# Nanobody mutations against a Marchantiales Bet v I/Major latex protein domain

The starting design was a nanobody (VHH) modelled against a Bet v I/Major latex protein domain-containing protein from Marchantiales. Nothing was measured in a lab, so every structure and every effect described here was computed.

Target sequence: MPVFTHEMELGISGARYWASVKDHTAVFPKILPEEIASMRFIQGAGELGSVRITKFGPAPEGSYVKEKLVGLQPQKLCVTWAEIEGGHLTQGFSKWIFASQVVAIDDTKCKLKFTIEYDGGDLDNNEGFIDETKEMLTRSFRLLEQYLKQNQAQVTATA

Starting binder: EVQLVESGGGLVQPGGSLRLSCAASGRLSSIARFGWFRQAPGKGRELVASISARSGKTYYPDSVEGRFTISRDNAKRMVYLQMNSLRAEDTAVYYCAARPLFSGGLEYYYWGQGTQVTVSS

Residues are numbered sequentially along each chain, with no antibody numbering scheme. The binder's CDR1 and CDR2 formed salt bridges to acidic target residues, including Glu34, Asp131, Glu132 and Glu135. Its CDR3 lay against the target helix carrying Met136 and Arg139 and reached across to target Ser63, His88 and Phe93.

Step 1. R27K and Y59I replaced Arg27, which formed a salt bridge with target Glu34, and Tyr59, which hydrogen-bonded to target Asp124 and leaned on Glu127. With these mutations introduced, binding was predicted to weaken sharply. No reliable pose emerged. Lysine keeps the charge with a shorter reach and isoleucine cannot make the tyrosine's hydrogen bond, so either could have been responsible.

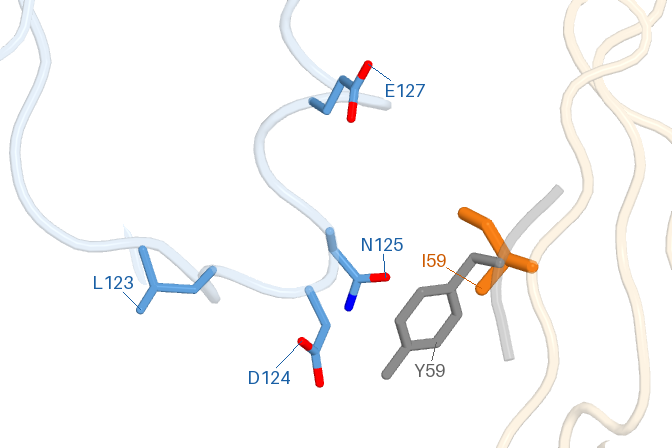
Y59I near target Asp124 and Glu127, with the old side chain gray, the new one orange and target residues blue. Here and below, any dashes link polar atoms that lie close in one sampled model; the text counts only contacts that most of the models share.

Step 2. S30V and L101F changed Ser30, which grazed target Glu35 and Arg139, and Leu101, which rested on target Glu135 and Met136. The predicted interface was far worse than the starting design's, and the binder could not be placed with confidence. A phenyl ring may have been too bulky against the helix, or valine ill suited to charged neighbours.

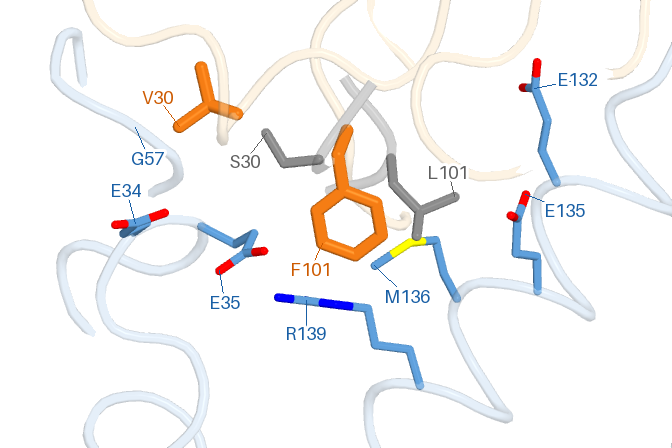
L101F and S30V with target Glu35, Glu135, Met136 and Arg139.

Step 3. R99H and Y108F altered Arg99, which paired with target Glu132 and hydrogen-bonded to the Asn125 backbone, and Tyr108, which only brushed Asn125. The variant was predicted to engage the target much less strongly than the starting design. Its pose was uncertain. Short, mostly neutral histidine probably could not keep the salt bridge, though the two mutations were not separated.

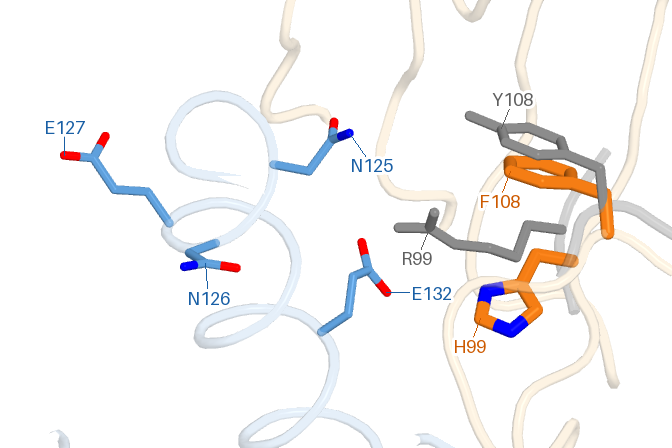
R99H and Y108F with target Asn125, Glu127 and Glu132.

Step 4. S103D and G105A replaced Ser103, which shared a backbone hydrogen bond with target Ser63, and Gly105, which lay lightly against target Gly87, His88 and Gln91. What the pair did was cut predicted binding heavily, leaving no dependable pose. Aspartate may have been unwelcome near the target's Glu67 and Glu83, or alanine may have crowded the loop.

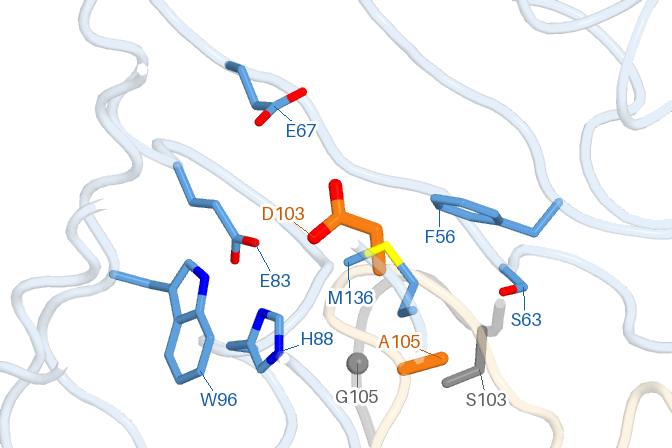
S103D and G105A, laid onto the earlier design's pose, near target Ser63, Glu67, Glu83 and His88.

Step 5. S29G and G104D changed two residues with backbone hydrogen bonds, Ser29 to target Arg139 and Gly104 to target His88. With both introduced, binding was expected to be much weaker, and no convincing complex formed. A charge near target Phe56 and Glu83 could have been costly, as could a looser CDR1.

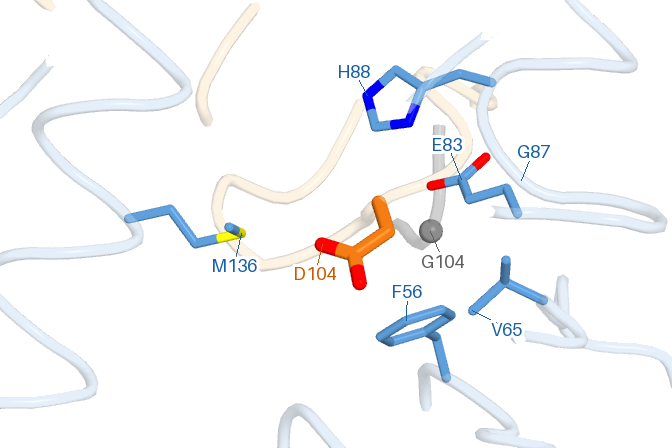
G104D with target Phe56, Glu83, Gly87 and His88.

Step 6. G104P and L106P replaced Gly104, bonded to the target His88 backbone, and Leu106, which sat against target Phe93, Asn126 and Phe129. The predicted interface was better than the starting design's, and this became the best design so far. Pro104 kept the His88 bond and added contact with target Gly87, while Pro106 kept the leucine's partners and added Gln91. Binder Glu107 also gained a backbone hydrogen bond to Gln91. The prolines may have stiffened CDR3 in a fitting shape, though neither was tested alone.

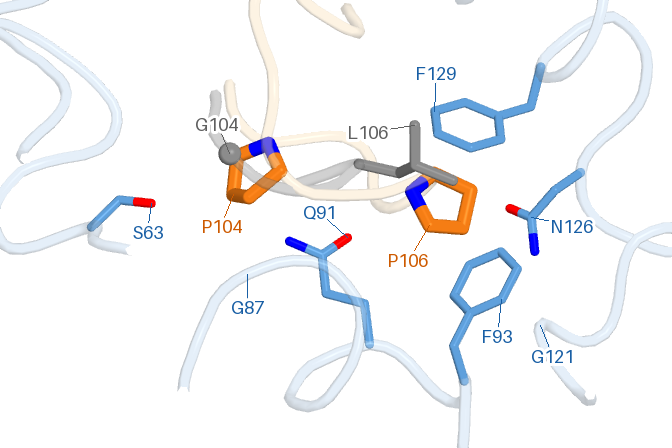
L106P and G104P with target Gly87, Gln91, Phe93 and Phe129.

Step 7. R54S and E107R changed Arg54, salt-bridged to target Glu135, and Glu107, which lay against target Gln91 and shared a backbone hydrogen bond with it. The variant was predicted to engage the target more strongly than the best design so far, and both mutations were kept. Ser54 hydrogen-bonded to Glu135, and Arg107 retained the Gln91 contacts. Binder Pro104 settled against target Phe56 and His88, trading its His88 hydrogen bond for one to Gln91. A positive charge at 107 may have suited this acidic target, but its share of the gain was unknown.

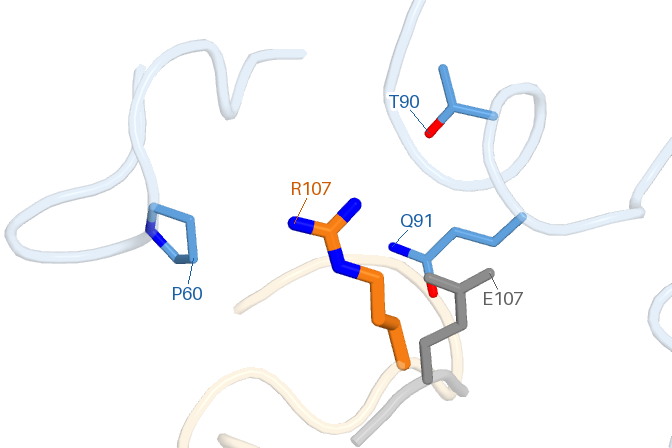
E107R with target Pro60, Thr90 and Gln91.

Step 8. P106Y and Y109D replaced Pro106, nestled against target Gln91, Asn126 and Phe129, and Tyr109, which covered target Ala59 and Pro60 and hydrogen-bonded to Gln91. Their effect was a large drop in predicted binding, with no trustworthy pose. Tyrosine may have overfilled the space at 106, while aspartate removed the ring that had covered Pro60.

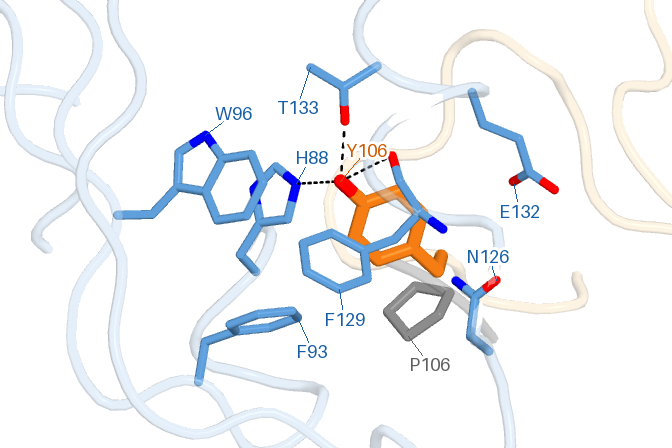
P106Y with target His88, Phe93, Asn126 and Phe129.

Step 9. G105L alone replaced Gly105, which by then shared a backbone hydrogen bond with target His88. With leucine introduced, binding was predicted to weaken greatly, and the binder found no settled position. The loop probably needed glycine's small size or its freedom to adopt unusual backbone angles, which would also fit the alanine result in step 4.

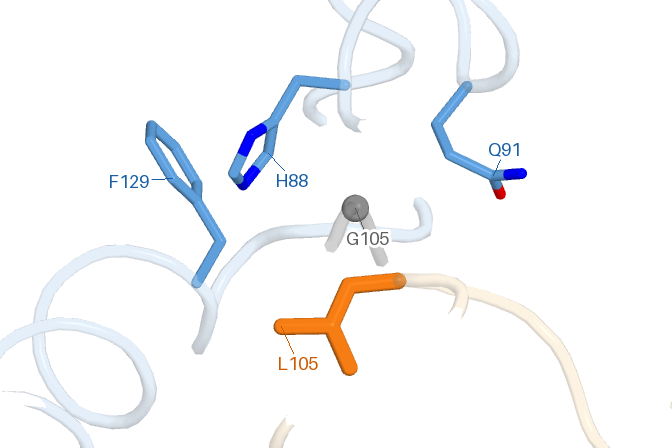
G105L with target His88, Gln91 and Phe129.

Step 10. S103I alone replaced Ser103, which now made only slight contact with target Ala59. The predicted interface was better than that of the best design so far, and the mutation was carried forward. Ile103 pressed against target Phe56, and binder Ser30 and Arg107 gained hydrogen bonds to target Glu35 and the Thr90 backbone, respectively. Isoleucine likely covered a nonpolar surface that neither serine nor aspartate could use well.

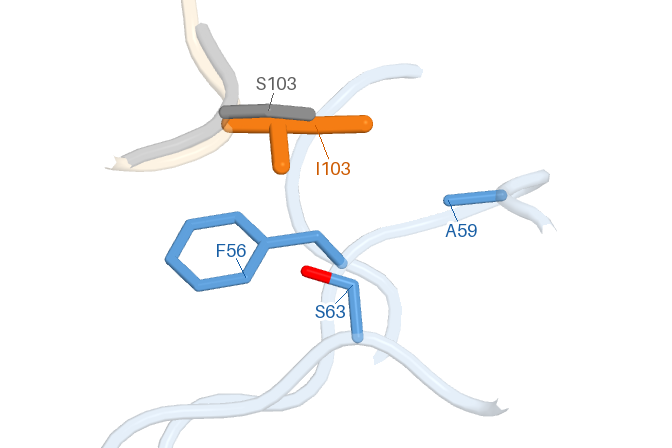
S103I with target Phe56, Ala59 and Ser63.

Step 11. S30R and R107E changed Ser30, hydrogen-bonded to target Glu35, and Arg107, which held target Gln91 and the Thr90 backbone. The variant was predicted to engage the target less strongly than the best design so far. Arg30 formed a salt bridge with Glu35 but came close to the like charge of target Arg139. Glu107 kept the Gln91 contacts and lost the Thr90 bond. Either cost could have outweighed the new salt bridge.

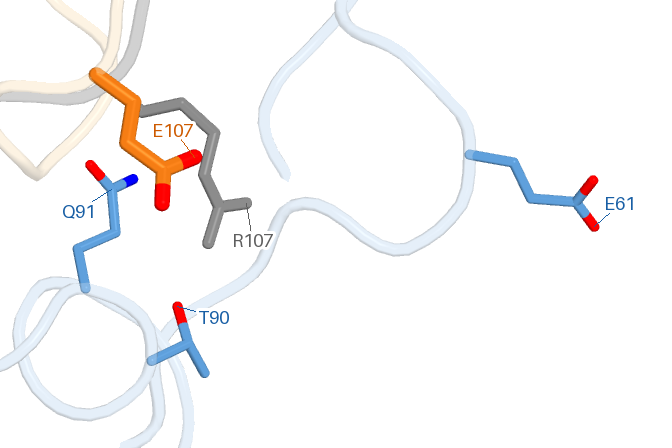
R107E with target Glu61, Thr90 and Gln91.

Step 12. G105S and P106S replaced Gly105, bonded to target His88, and Pro106, which fitted against target Gln91, Phe93, Asn126 and Phe129. Together they reduced predicted binding by a wide margin. Ser105 touched Gln91 but lost the His88 bond. Ser106 hydrogen-bonded to target Gln91, Asn126 and the Asn125 backbone but left both phenylalanines. The new polar bonds apparently could not make up for the lost nonpolar contact and loop geometry.

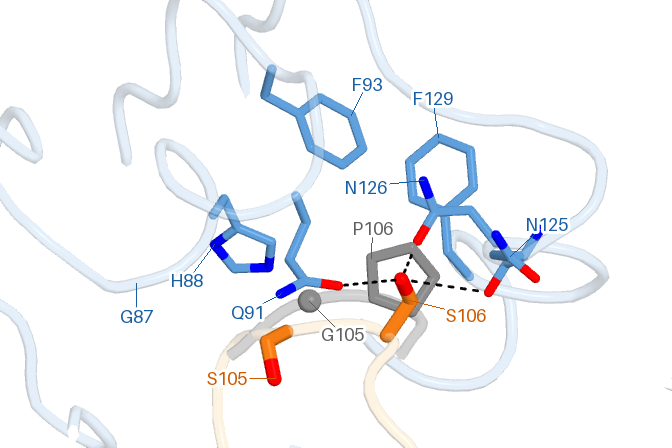
P106S and G105S with target His88, Gln91, Phe93, Asn126 and Phe129.

Step 13. R33N and R107F removed Arg33, which paired with target Glu132 and bonded to the Glu127 backbone, and Arg107, the partner of target Thr90 and Gln91. With these introduced, binding was expected to fall steeply, and no pose was credible. Losing two positive charges against an acidic surface was a plausible cause, though the blame could not be divided.

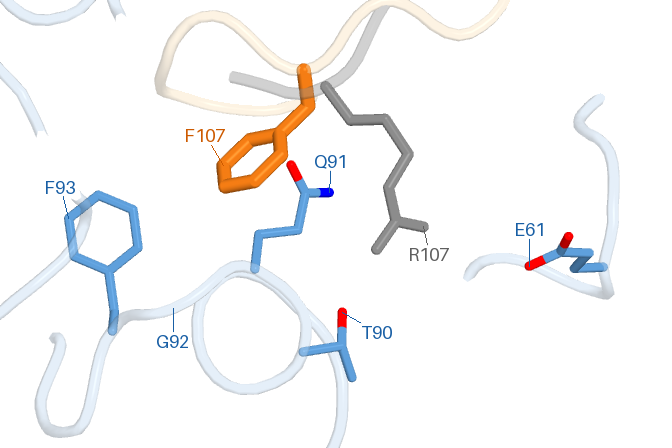
R107F, laid onto the earlier design's pose, near target Glu61, Thr90 and Gln91.

Step 14. R99Y and F102T replaced Arg99, salt-bridged to target Glu132, and Phe102, seated among target Leu32, Glu35, Met136 and Arg139. The predicted interface was far worse than that of the best design so far, with the placement unresolved. As in step 3, position 99 lost its charge, and threonine was probably too small to fill the space left by the ring.

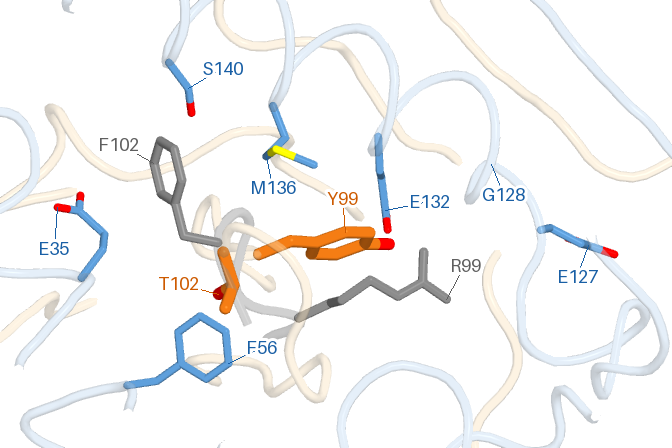
F102T and R99Y with target Glu35, Glu132 and Met136.

Step 15. S54Y and G105R changed Ser54, now only just in contact with target Glu135, and Gly105, bonded to target His88. The variant was predicted to engage the target far less strongly than the best design so far. The binder shifted: Tyr54 met target Glu135 and Arg139, but Arg105 only skimmed target Gln91, Glu127 and Phe129, and binder Ile103 left target Phe56. Given step 9, the side chain at 105 was the likelier cause.

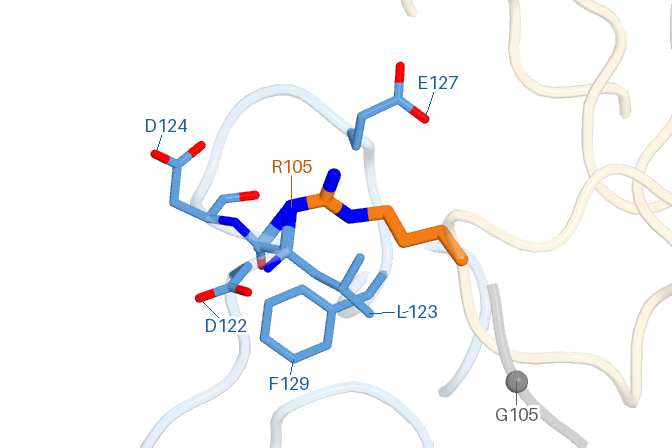
G105R, with the old binder laid onto the new pose, near target Asp124, Glu127 and Phe129.

Step 16. A32G and I103L altered Ala32, which rested on target Glu132, and Ile103, which rested on target Phe56. They left predicted binding about as it was and were not kept. Gly32 made little contact with Glu132, while Leu103 touched both Phe56 and target Ala59. Position 103 seemed to accept either aliphatic side chain, although opposing effects could have cancelled.

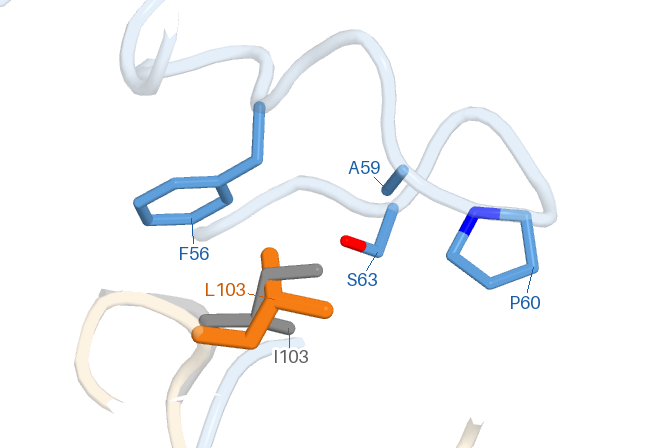
I103L with target Phe56, Ala59, Pro60 and Ser63.

Step 17. F102R alone replaced the ring that sat among target Leu32, Glu35, Met136 and Arg139. With arginine introduced, binding was predicted to weaken severely, and no reliable complex remained. Despite the nearby Glu35, arginine probably fitted poorly against Leu32 and Met136 and was repelled by Arg139.

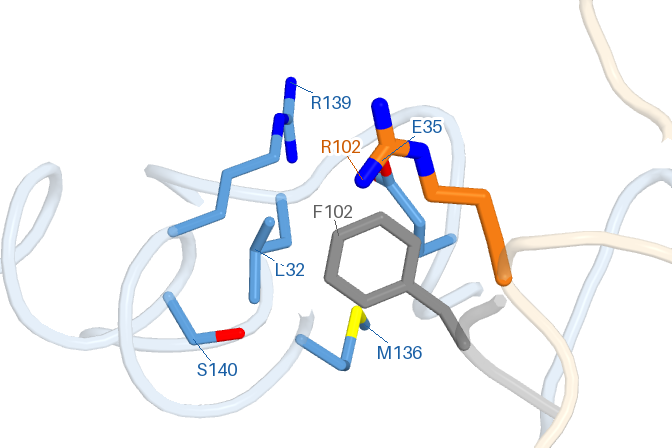
F102R with target Leu32, Glu35, Met136 and Arg139.

The best design overall came from step 10 and carried R54S, S103I, G104P, L106P and E107R. It was predicted to bind far better than the starting design, with a confidently modelled interface.

Final binder: EVQLVESGGGLVQPGGSLRLSCAASGRLSSIARFGWFRQAPGKGRELVASISASSGKTYYPDSVEGRFTISRDNAKRMVYLQMNSLRAEDTAVYYCAARPLFIPGPRYYYWGQGTQVTVSS

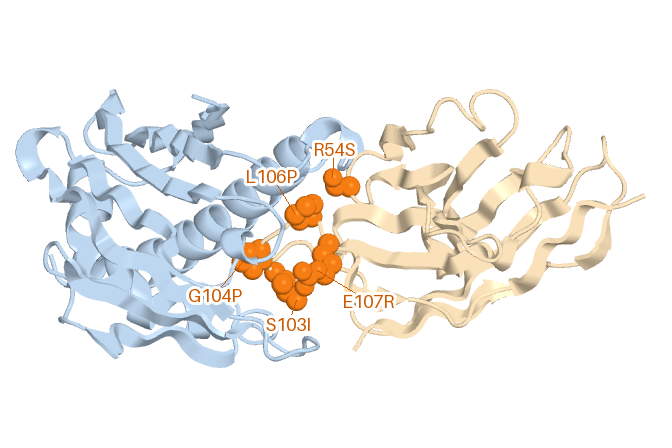
The final complex, with the target pale blue, the binder pale orange and the side chains that differ from the start as orange spheres.

Against this target, the predictions favored a CDR3 with nonpolar side chains and a constrained backbone. Single mutations gave the clearest evidence: binder Phe102 against target Leu32 and Met136, isoleucine at 103 against target Phe56, and glycine at 105 beside target His88. Paired mutations supported leucine as an alternative at 103 and prolines at 104 and 106, the latter against target Phe93 and Phe129. They also argued for keeping binder Leu101 on the helix and Tyr109 over target Pro60.

Around that core, the predictions favored arginines at binder positions 33 and 99 facing target Glu132, at 107 beside target Thr90 and Gln91, and at 27 near target Glu34 and Glu35, although none was varied alone. The salt bridge from position 54 appeared dispensable. The changes to avoid were any side chain at 105, a charged or small residue at 102 and, less certainly, aspartate in CDR3 or added positive charge near target Arg139.